Side-chain edits in a minibinder against a Post-SET domain-containing protein

A phenylalanine on one of the target's helices marks the binding site, with valines beside it and a loop leucine nearby. The target is a Post-SET domain-containing protein from Actinomycetota, possibly represented here by a single domain, and the binder is a helical protein of 63 residues. All structures and binding effects are computed estimates that only experiments could confirm.

Target sequence: MSERERRIGLNEAVFREVNEHVESLSQGTDALSIVCECGELSCTERLFVSPAKYEAVRAHAALFLVAPGHVAADVEDVVERSDGFEIVRKHEGEAQQIAEETDPRR

Starting binder sequence: MSKEELKKEYKKLLKRVIKMLGMEDLEEEIENFELKGETEEEMFDEVIEMIKRIMKKKEKRNQ

Modelled complex:
């Protein structure tokens, strides 16, 4: 379990890095086209998120953006559902620590 | 941003990813990786596929 939790957390952090790169290249449009941060390697979902919403999520290291229904309920909770994406928060403890240690903004 | 500048930015991203995963032994492979996409979207897809290959290799090392 702990190794699975660590692997999922690292995978999510990698896709967060990808999305930070996408955001840094954005042209100030209505929506960013980013990748789902669920950590599943088979996932090919793209999300369309406003720059303001994206920034609000990145302000908290434990928050991630996933495609609808892609929550890993054993390590995170859904805290917001929007059209075309959900915001999830890592559970307190090891999952949260991994998210904080890999935070591109700290 | 020119196509060559974008390729450099994607390689910087790939180098950050291997560092995050403790896979720095792949640095030469990343440096030699040739992005063949003609558009920004095509190159992005190539980068995502490379990242997934790296992540899968990481999983195999942990087994």
């Amino acid at each position: 379990m702990s190794e699975r939790e660590r692997r999922i957390g690292l995978n999510e952090a990698v896709f967060r890095e990808v999305n930070e790169h996408v955001e840094s290249l954005s042209q100030g449009t209505d929506a960013l086209s980013i990748v789902c941060e669920c950590g599943e390697l088979s996932c090919t979902e793209r999300l369309f998120v406003s720059p303001a919403k994206y920034e609000a999520v990145r302000a908290h290291a434990a928050l991630f953006l996933v495609a609808p229904g892609h929550v890993a309920a054993d390590v995170e909770d859904v805290v917001e559902r929007s059209d075309g994406f959900e915001i999830v928060r890592k559970h307190e403890g090891e999952a949260q620590q991994i998210a904080e240690e890999t935070d591109p903004r700290r | 941003m020119s196509k060559e500048e974008l390729k450099k930015e994607y390689k910087k991203l790939l180098k950050r990813v291997i560092k995050m995963l403790g896979m720095e032994d792949l640095e030469e492979e990343i440096e030699n990786f040739e992005l063949k996409g003609e558009t920004e979207e095509e190159m992005f897809d190539e980068v995502i596929e490379m990242i997934k290959r790296i992540m899968k290799k990481k999983e195999k090392r942990n087994q």

At the start, the binder's first helix lays Tyr10, Leu13, Val17, Met20 and Leu21 along the target helix carrying Val14, Glu17, Val18 and His21. Its third helix surrounds target Phe15 with Ile51, Lys52 and Met55, and reaches toward target Val22 with Phe44 and target Arg7 with Glu59. Every edit below is to the binder, and each variant is made from and compared with the working design, meaning the best so far.

1. Leu13 to Ala with Asp45 to Pro is predicted to weaken binding greatly. In the first helix, Leu13 spans target Glu17, Val18 and His21, whereas alanine reaches only His21. Proline gives up a glancing contact with target Arg46 and, lacking a backbone NH, may disturb the third helix. Either edit could be responsible, and the starting sequence remains the working design.

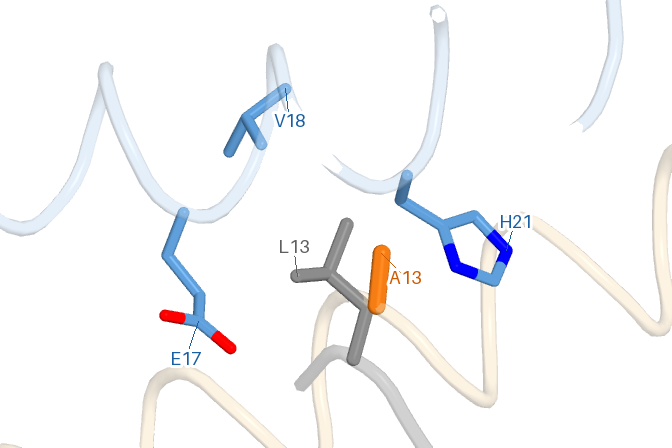
Binder Leu13 to Ala beside target Glu17, Val18 and His21, with the old side chain gray, the new one orange and target residues blue. In every panel, a dashed line is a polar contact in that particular model; the description keeps to bonds found in a majority of the models.

2. Leu21 to Ile and Glu59 to Asp leave predicted binding essentially unchanged. Isoleucine only grazes target Val14, on which the leucine rests, while the shorter aspartate still lies against target Arg7. Binder Lys52 picks up target Leu41. These small changes of shape seem tolerated, but neither is kept.

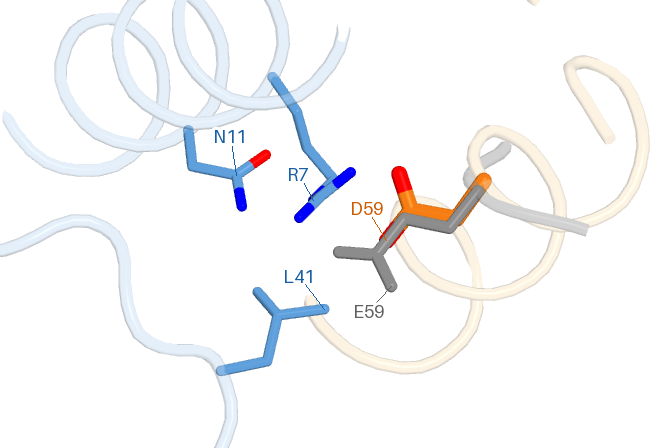
Binder Glu59 to Asp, with target Arg7, Asn11 and Leu41.

3. With Ile51 to Tyr and Lys52 to Leu, the variant is far less likely to bind, by the model. Both original side chains touch target Phe15, and Lys52 also hydrogen bonds to the backbone of target Leu41 and Cys43. Leucine cannot make those side-chain bonds, and tyrosine may be too bulky. This is chemical inference, since the variant has no reliable docked structure.

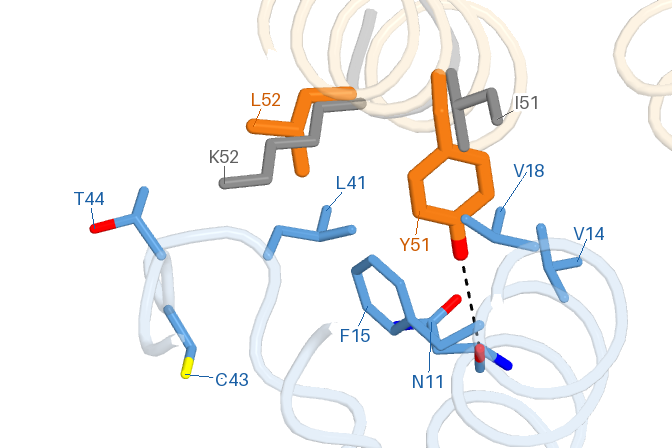
Binder Lys52 to Leu and Ile51 to Tyr, with target Phe15, Leu41 and Cys43.

4. Glu9 to Asp plus Ile51 to Glu makes predicted binding much weaker. Aspartate in the first helix sits more closely against target His21 than glutamate does. Glu51, however, leaves target Phe15 and merely brushes Val14 and Val18. Placing a carboxylate among these nonpolar groups is the likelier cost, because it must shed water without gaining a partner.

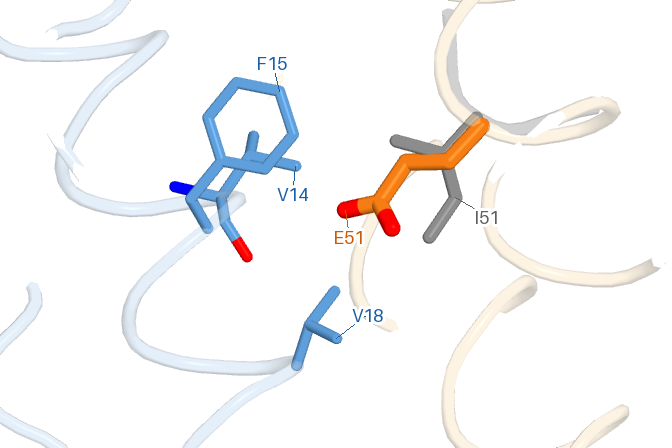
Binder Ile51 to Glu, with target Val14, Phe15 and Val18.

5. Arg16 to Glu and Glu59 to Gln have no clear effect on predicted binding. The salt bridge from Arg16 to target Glu17 gives way to two neighboring negative charges, while the neutral Gln59 stays against target Arg7. Unless the edits offset each other, neither charge pairing seems essential. The working design is unchanged.

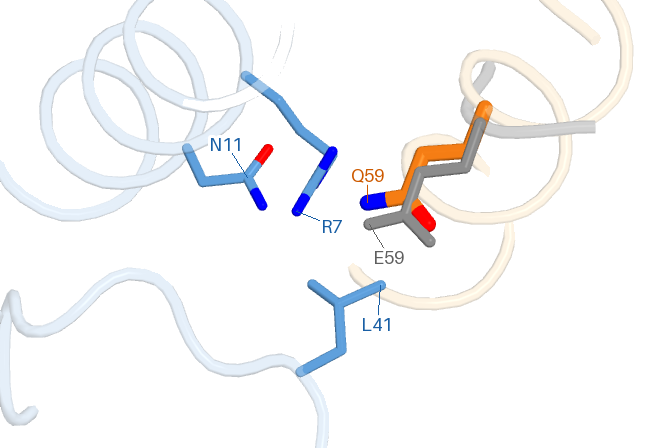
Binder Glu59 to Gln, with target Arg7, Asn11 and Leu41.

6. Met1 to Phe together with Met20 to Ser is predicted to weaken binding. At the binder's N terminus, phenylalanine retains the contact with target Leu25. Met20 covers target Ala13, Val14, Glu17 and Thr102, but serine only skims Glu17. Uncovering this shallow, partly nonpolar patch plausibly accounts for the decline.

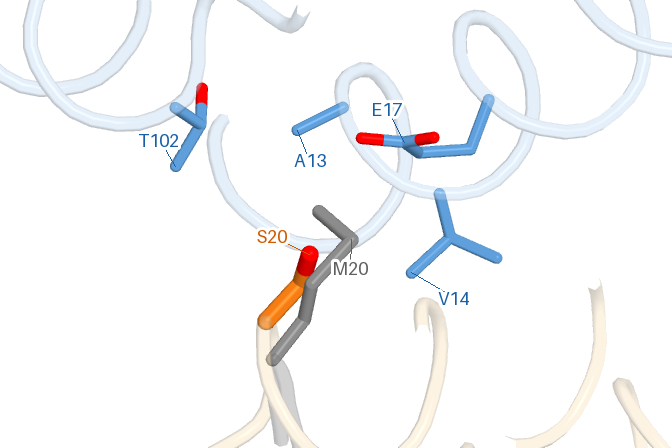
Binder Met20 to Ser, with target Ala13, Val14, Glu17 and Thr102.

7. Tyr10 to Gly and Leu13 to Gln give a variant that is less likely to bind, by the model. Glycine removes the ring lying against target His21 and may loosen the first helix. Glutamine still reaches target Val18 and His21, but not Glu17. Binder Met1 also leaves target Leu25, and a new hydrogen bond from binder Glu9 to His21 apparently cannot compensate.

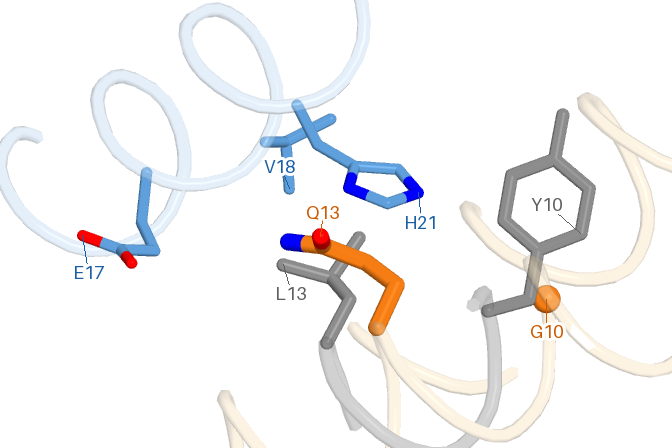
Binder Leu13 to Gln and Tyr10 to Gly, with target Glu17, Val18 and His21.

8. Arg16 to Tyr with Met20 to Asn leaves predicted binding far weaker. The model cannot place this variant with confidence, so its contacts are unknown. Tyrosine cannot form the salt bridge to target Glu17, although variant 5 tolerates that loss. Suspicion therefore leans toward the short, polar asparagine, a poor substitute for methionine over target Ala13 and Val14.

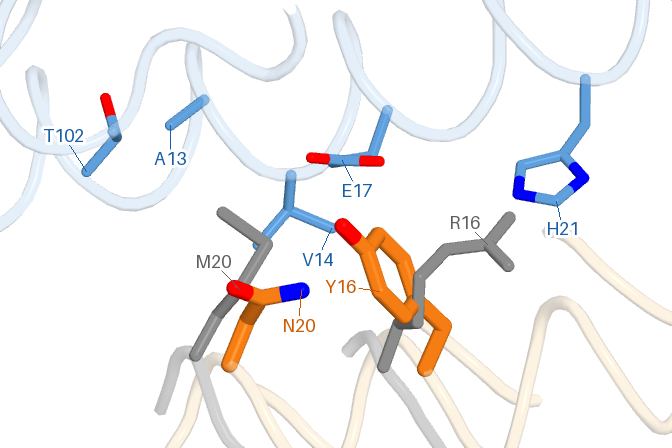
Binder Met20 to Asn and Arg16 to Tyr, with target Ala13, Val14, Glu17 and Thr102.

9. Leu13 to Tyr and Met55 to Thr are predicted to weaken binding sharply. Again no dependable arrangement of the complex emerges. Tyrosine may crowd the space by target Val18 and His21. Threonine, short and branched near the backbone, probably cannot fill the site Met55 occupies among target Asn11, Val14, Phe15 and Leu41.

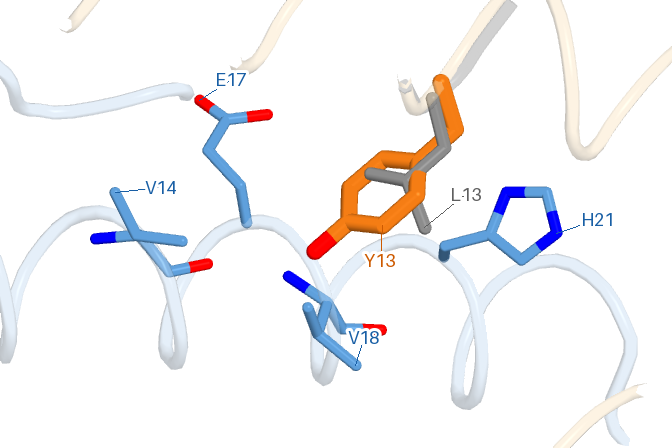
Binder Leu13 to Tyr, with the variant laid onto the earlier design's pose, near target Val14, Glu17, Val18 and His21.

10. Leu13 to His and Met20 to Arg make the binder much less likely to bind, by the model. Histidine keeps the leucine's target neighbors but is more polar. Arginine gains a salt bridge to target Glu17 while abandoning Ala13 and Val14, and binder Lys52 loses its bond to the target Leu41 backbone. An added ion pair seems poor payment for nonpolar cover.

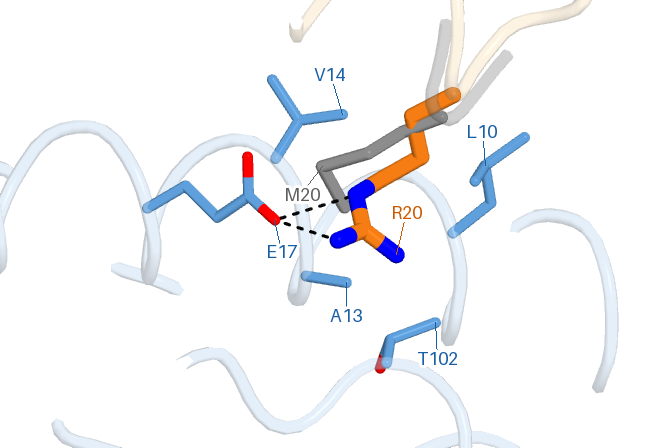
Binder Met20 to Arg, with target Ala13, Val14, Glu17 and Thr102.

11. After Glu9 to Leu and Leu13 to Ile, predicted binding is much weaker. Leu9 finds target Leu25, but Ile13 retains only His21, losing Glu17 and Val18. Binder Tyr10 also comes off His21, and binder Ile48 moves from target Val18 to Phe15. Isoleucine is as hydrophobic as leucine, so shape may matter at position 13.

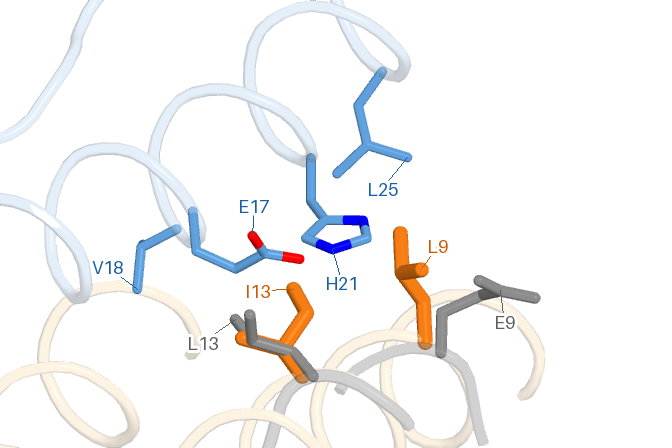
Binder Leu13 to Ile and Glu9 to Leu, with target Glu17, Val18, His21 and Leu25.

12. Lys58 to His with Glu59 to His is predicted to strengthen binding. Near the end of the third helix, His58 lightly touches target Leu10, where lysine has no lasting contact. His59 keeps the contact with target Arg7 and adds a hydrogen bond to it, while binder Lys52 gains target Leu41. A ring that can both pack and hydrogen bond may suit this polar edge. Both histidines enter the working design.

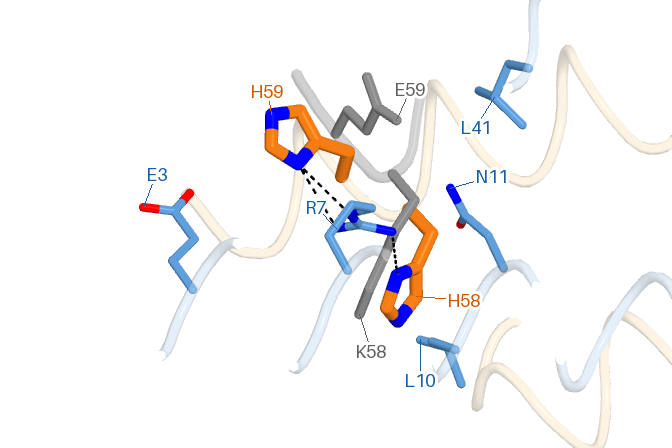
Binder Glu59 to His and Lys58 to His, with target Arg7, Leu10 and Asn11.

13. Phe44 to Tyr and Ile48 to Val result in weaker predicted binding. Tyrosine keeps target Val22, Val35 and Arg46 but loses Val18. The smaller Val48 also leaves Val18 and only brushes Phe15 and Val35. An added hydroxyl and a shorter neighbor may together fit this largely nonpolar patch less well.

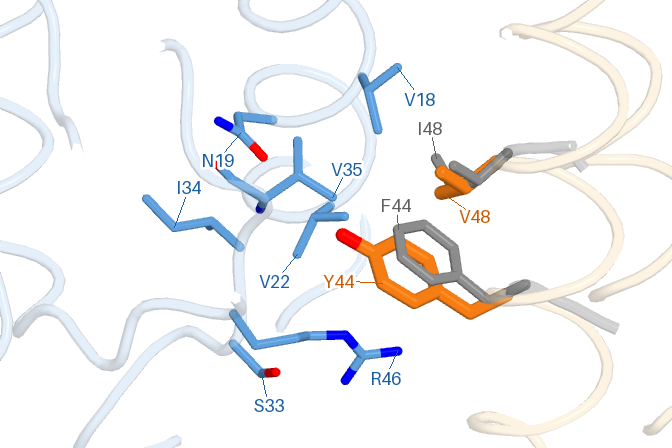
Binder Phe44 to Tyr and Ile48 to Val, with target Val18, Val22, Val35 and Arg46.

14. With Phe44 to Ala and Ile51 to Ala, binding is predicted to weaken greatly. Ala44 loses target Val18, Val22 and Val35, keeping a faint contact with Arg46. Ile51, which only grazes target Val14 and Val18 in the working design, becomes an alanine just touching Val14. Binder Met20 leaves Val14 too. The third helix probably has too little bulk left to fill the interface.

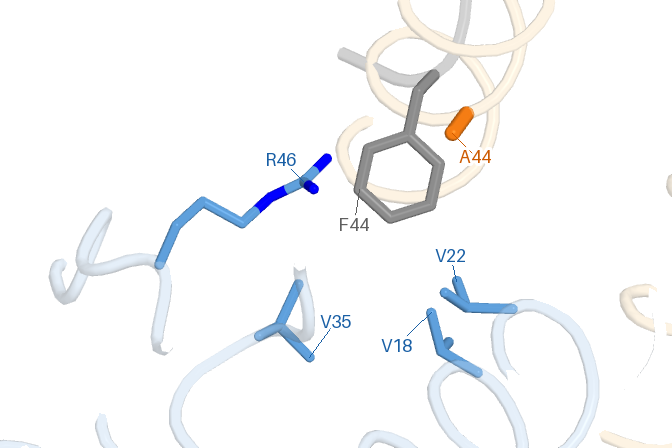
Binder Phe44 to Ala, with target Val18, Val22, Val35 and Arg46.

15. Lys52 to Trp and Lys56 to Arg yield a variant far less likely to bind, by the model. Arg56 preserves the contact with target Leu41. Tryptophan lies against target Phe15 and Thr44 but forfeits the hydrogen bonds to the Leu41 and Cys43 backbone. Together with variant 3, this suggests that the loop favors lysine's flexible amine over a hydrophobic replacement.

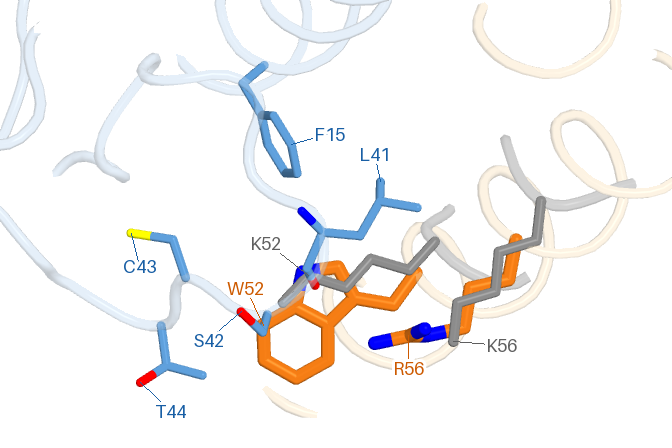
Binder Lys52 to Trp and Lys56 to Arg, with target Phe15, Leu41, Cys43 and Thr44.

16. Met55 to Phe plus His59 to Phe is predicted to weaken binding substantially. Phe55 meets the same target residues as methionine, yet binder Lys52 no longer rests on target Phe15 or Leu41, and binder Lys56 also loses Leu41. The rigid ring may be displacing its neighbors. Phe59 still touches target Arg7 but cannot supply histidine's hydrogen bond.

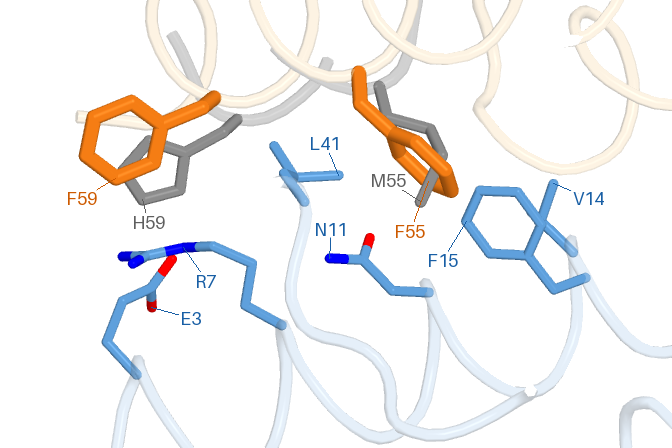
Binder Met55 to Phe and His59 to Phe, with target Arg7, Asn11, Phe15 and Leu41.

17. For Leu13 to Ser and Ile48 to Leu, predicted binding is far weaker. Serine keeps target His21 but loses Val18, while Leu48 trades Val18 for target Phe15 and Val35. Both positions thus withdraw from the same valine. The small, polar serine is the likelier cause, given the earlier variants at position 13.

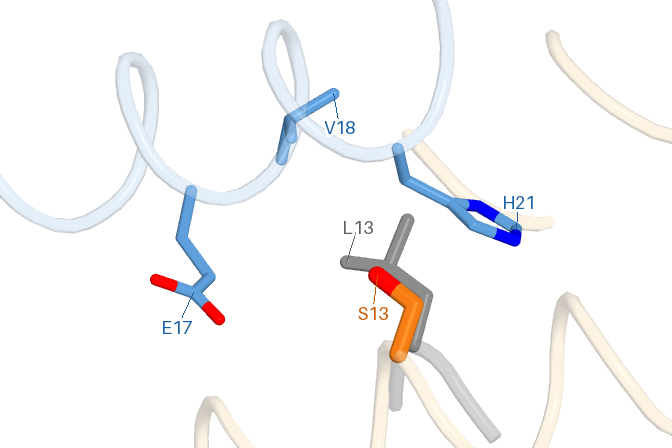
Binder Leu13 to Ser, with target Glu17, Val18 and His21.

18. Phe44 to Leu and Met55 to Leu make the variant more likely to bind, by the model. Leu44 keeps target Val22 and Arg46 but loses Val18 and Val35, and binder Ile48 shifts from Val18 to Val35. Leu55 retains target Asn11, Val14, Phe15 and Leu41, while binder His59 gains a hydrogen bond to Asn11. The contacts do not fully explain the gain, though the leucines may seat the helix better. Both join the working design.

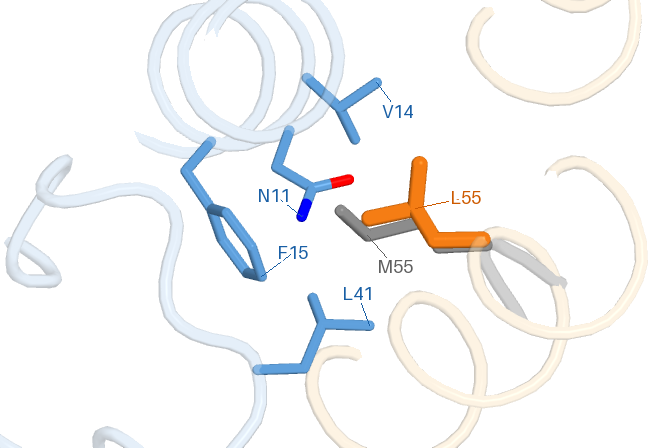
Binder Met55 to Leu, with target Asn11, Val14, Phe15 and Leu41.

19. Ile48 to Leu with Lys57 to Glu leaves predicted binding about level. Leu48 adds target Phe15 and Val18 to its contact with Val35, but binder Met20 loses target Ala13, Val14 and Thr102, so gains and losses may cancel. Position 57 has no stable target contact in either form. The tolerance of Leu48 here further implicates Ser13 in variant 17. Neither edit is kept.

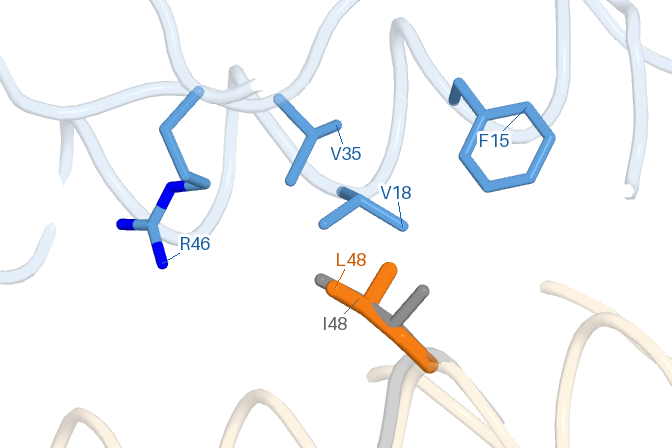
Binder Ile48 to Leu, with target Phe15, Val18 and Val35.

The best design overall is variant 18, which carries Phe44 to Leu, Met55 to Leu, Lys58 to His and Glu59 to His. Its predicted binding is stronger than that of the starting sequence, and its interface is modelled with confidence.

Final binder sequence: MSKEELKKEYKKLLKRVIKMLGMEDLEEEIENFELKGETEEEMLDEVIEMIKRILKKHHKRNQ

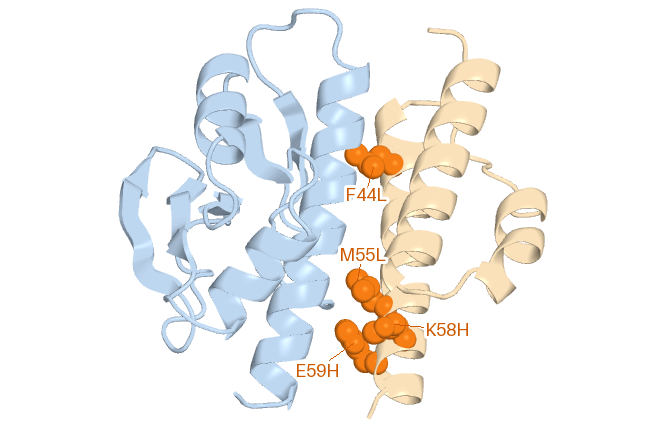
The final complex, with the target pale blue, the binder pale orange and side chains that differ from the start shown as orange spheres.

The predictions favor medium-sized nonpolar side chains along the target's Val14, Phe15, Val18 and Val22, although paired edits make each individual assignment an inference. On the binder's first helix, they favor Leu13 against target Val18 and His21, and Met20 over target Ala13, Val14 and Thr102. On the third, they favor Leu44 by target Val22, isoleucine or leucine at 48 by target Val35, and Ile51 and Leu55 against target Phe15.

The favored polar side chains are Lys52, which bonds to the backbone of target Leu41 and Cys43, and His59, accompanied by His58, near target Arg7, Leu10 and Asn11. The salt bridge from binder Arg16 appears dispensable. The predictions argue against shrinking binder positions 13, 20, 44 or 51 to alanine or serine, placing charges at 20 or 51, introducing aromatic rings at 13, 51 or 55, and exchanging Lys52 for a hydrophobic residue.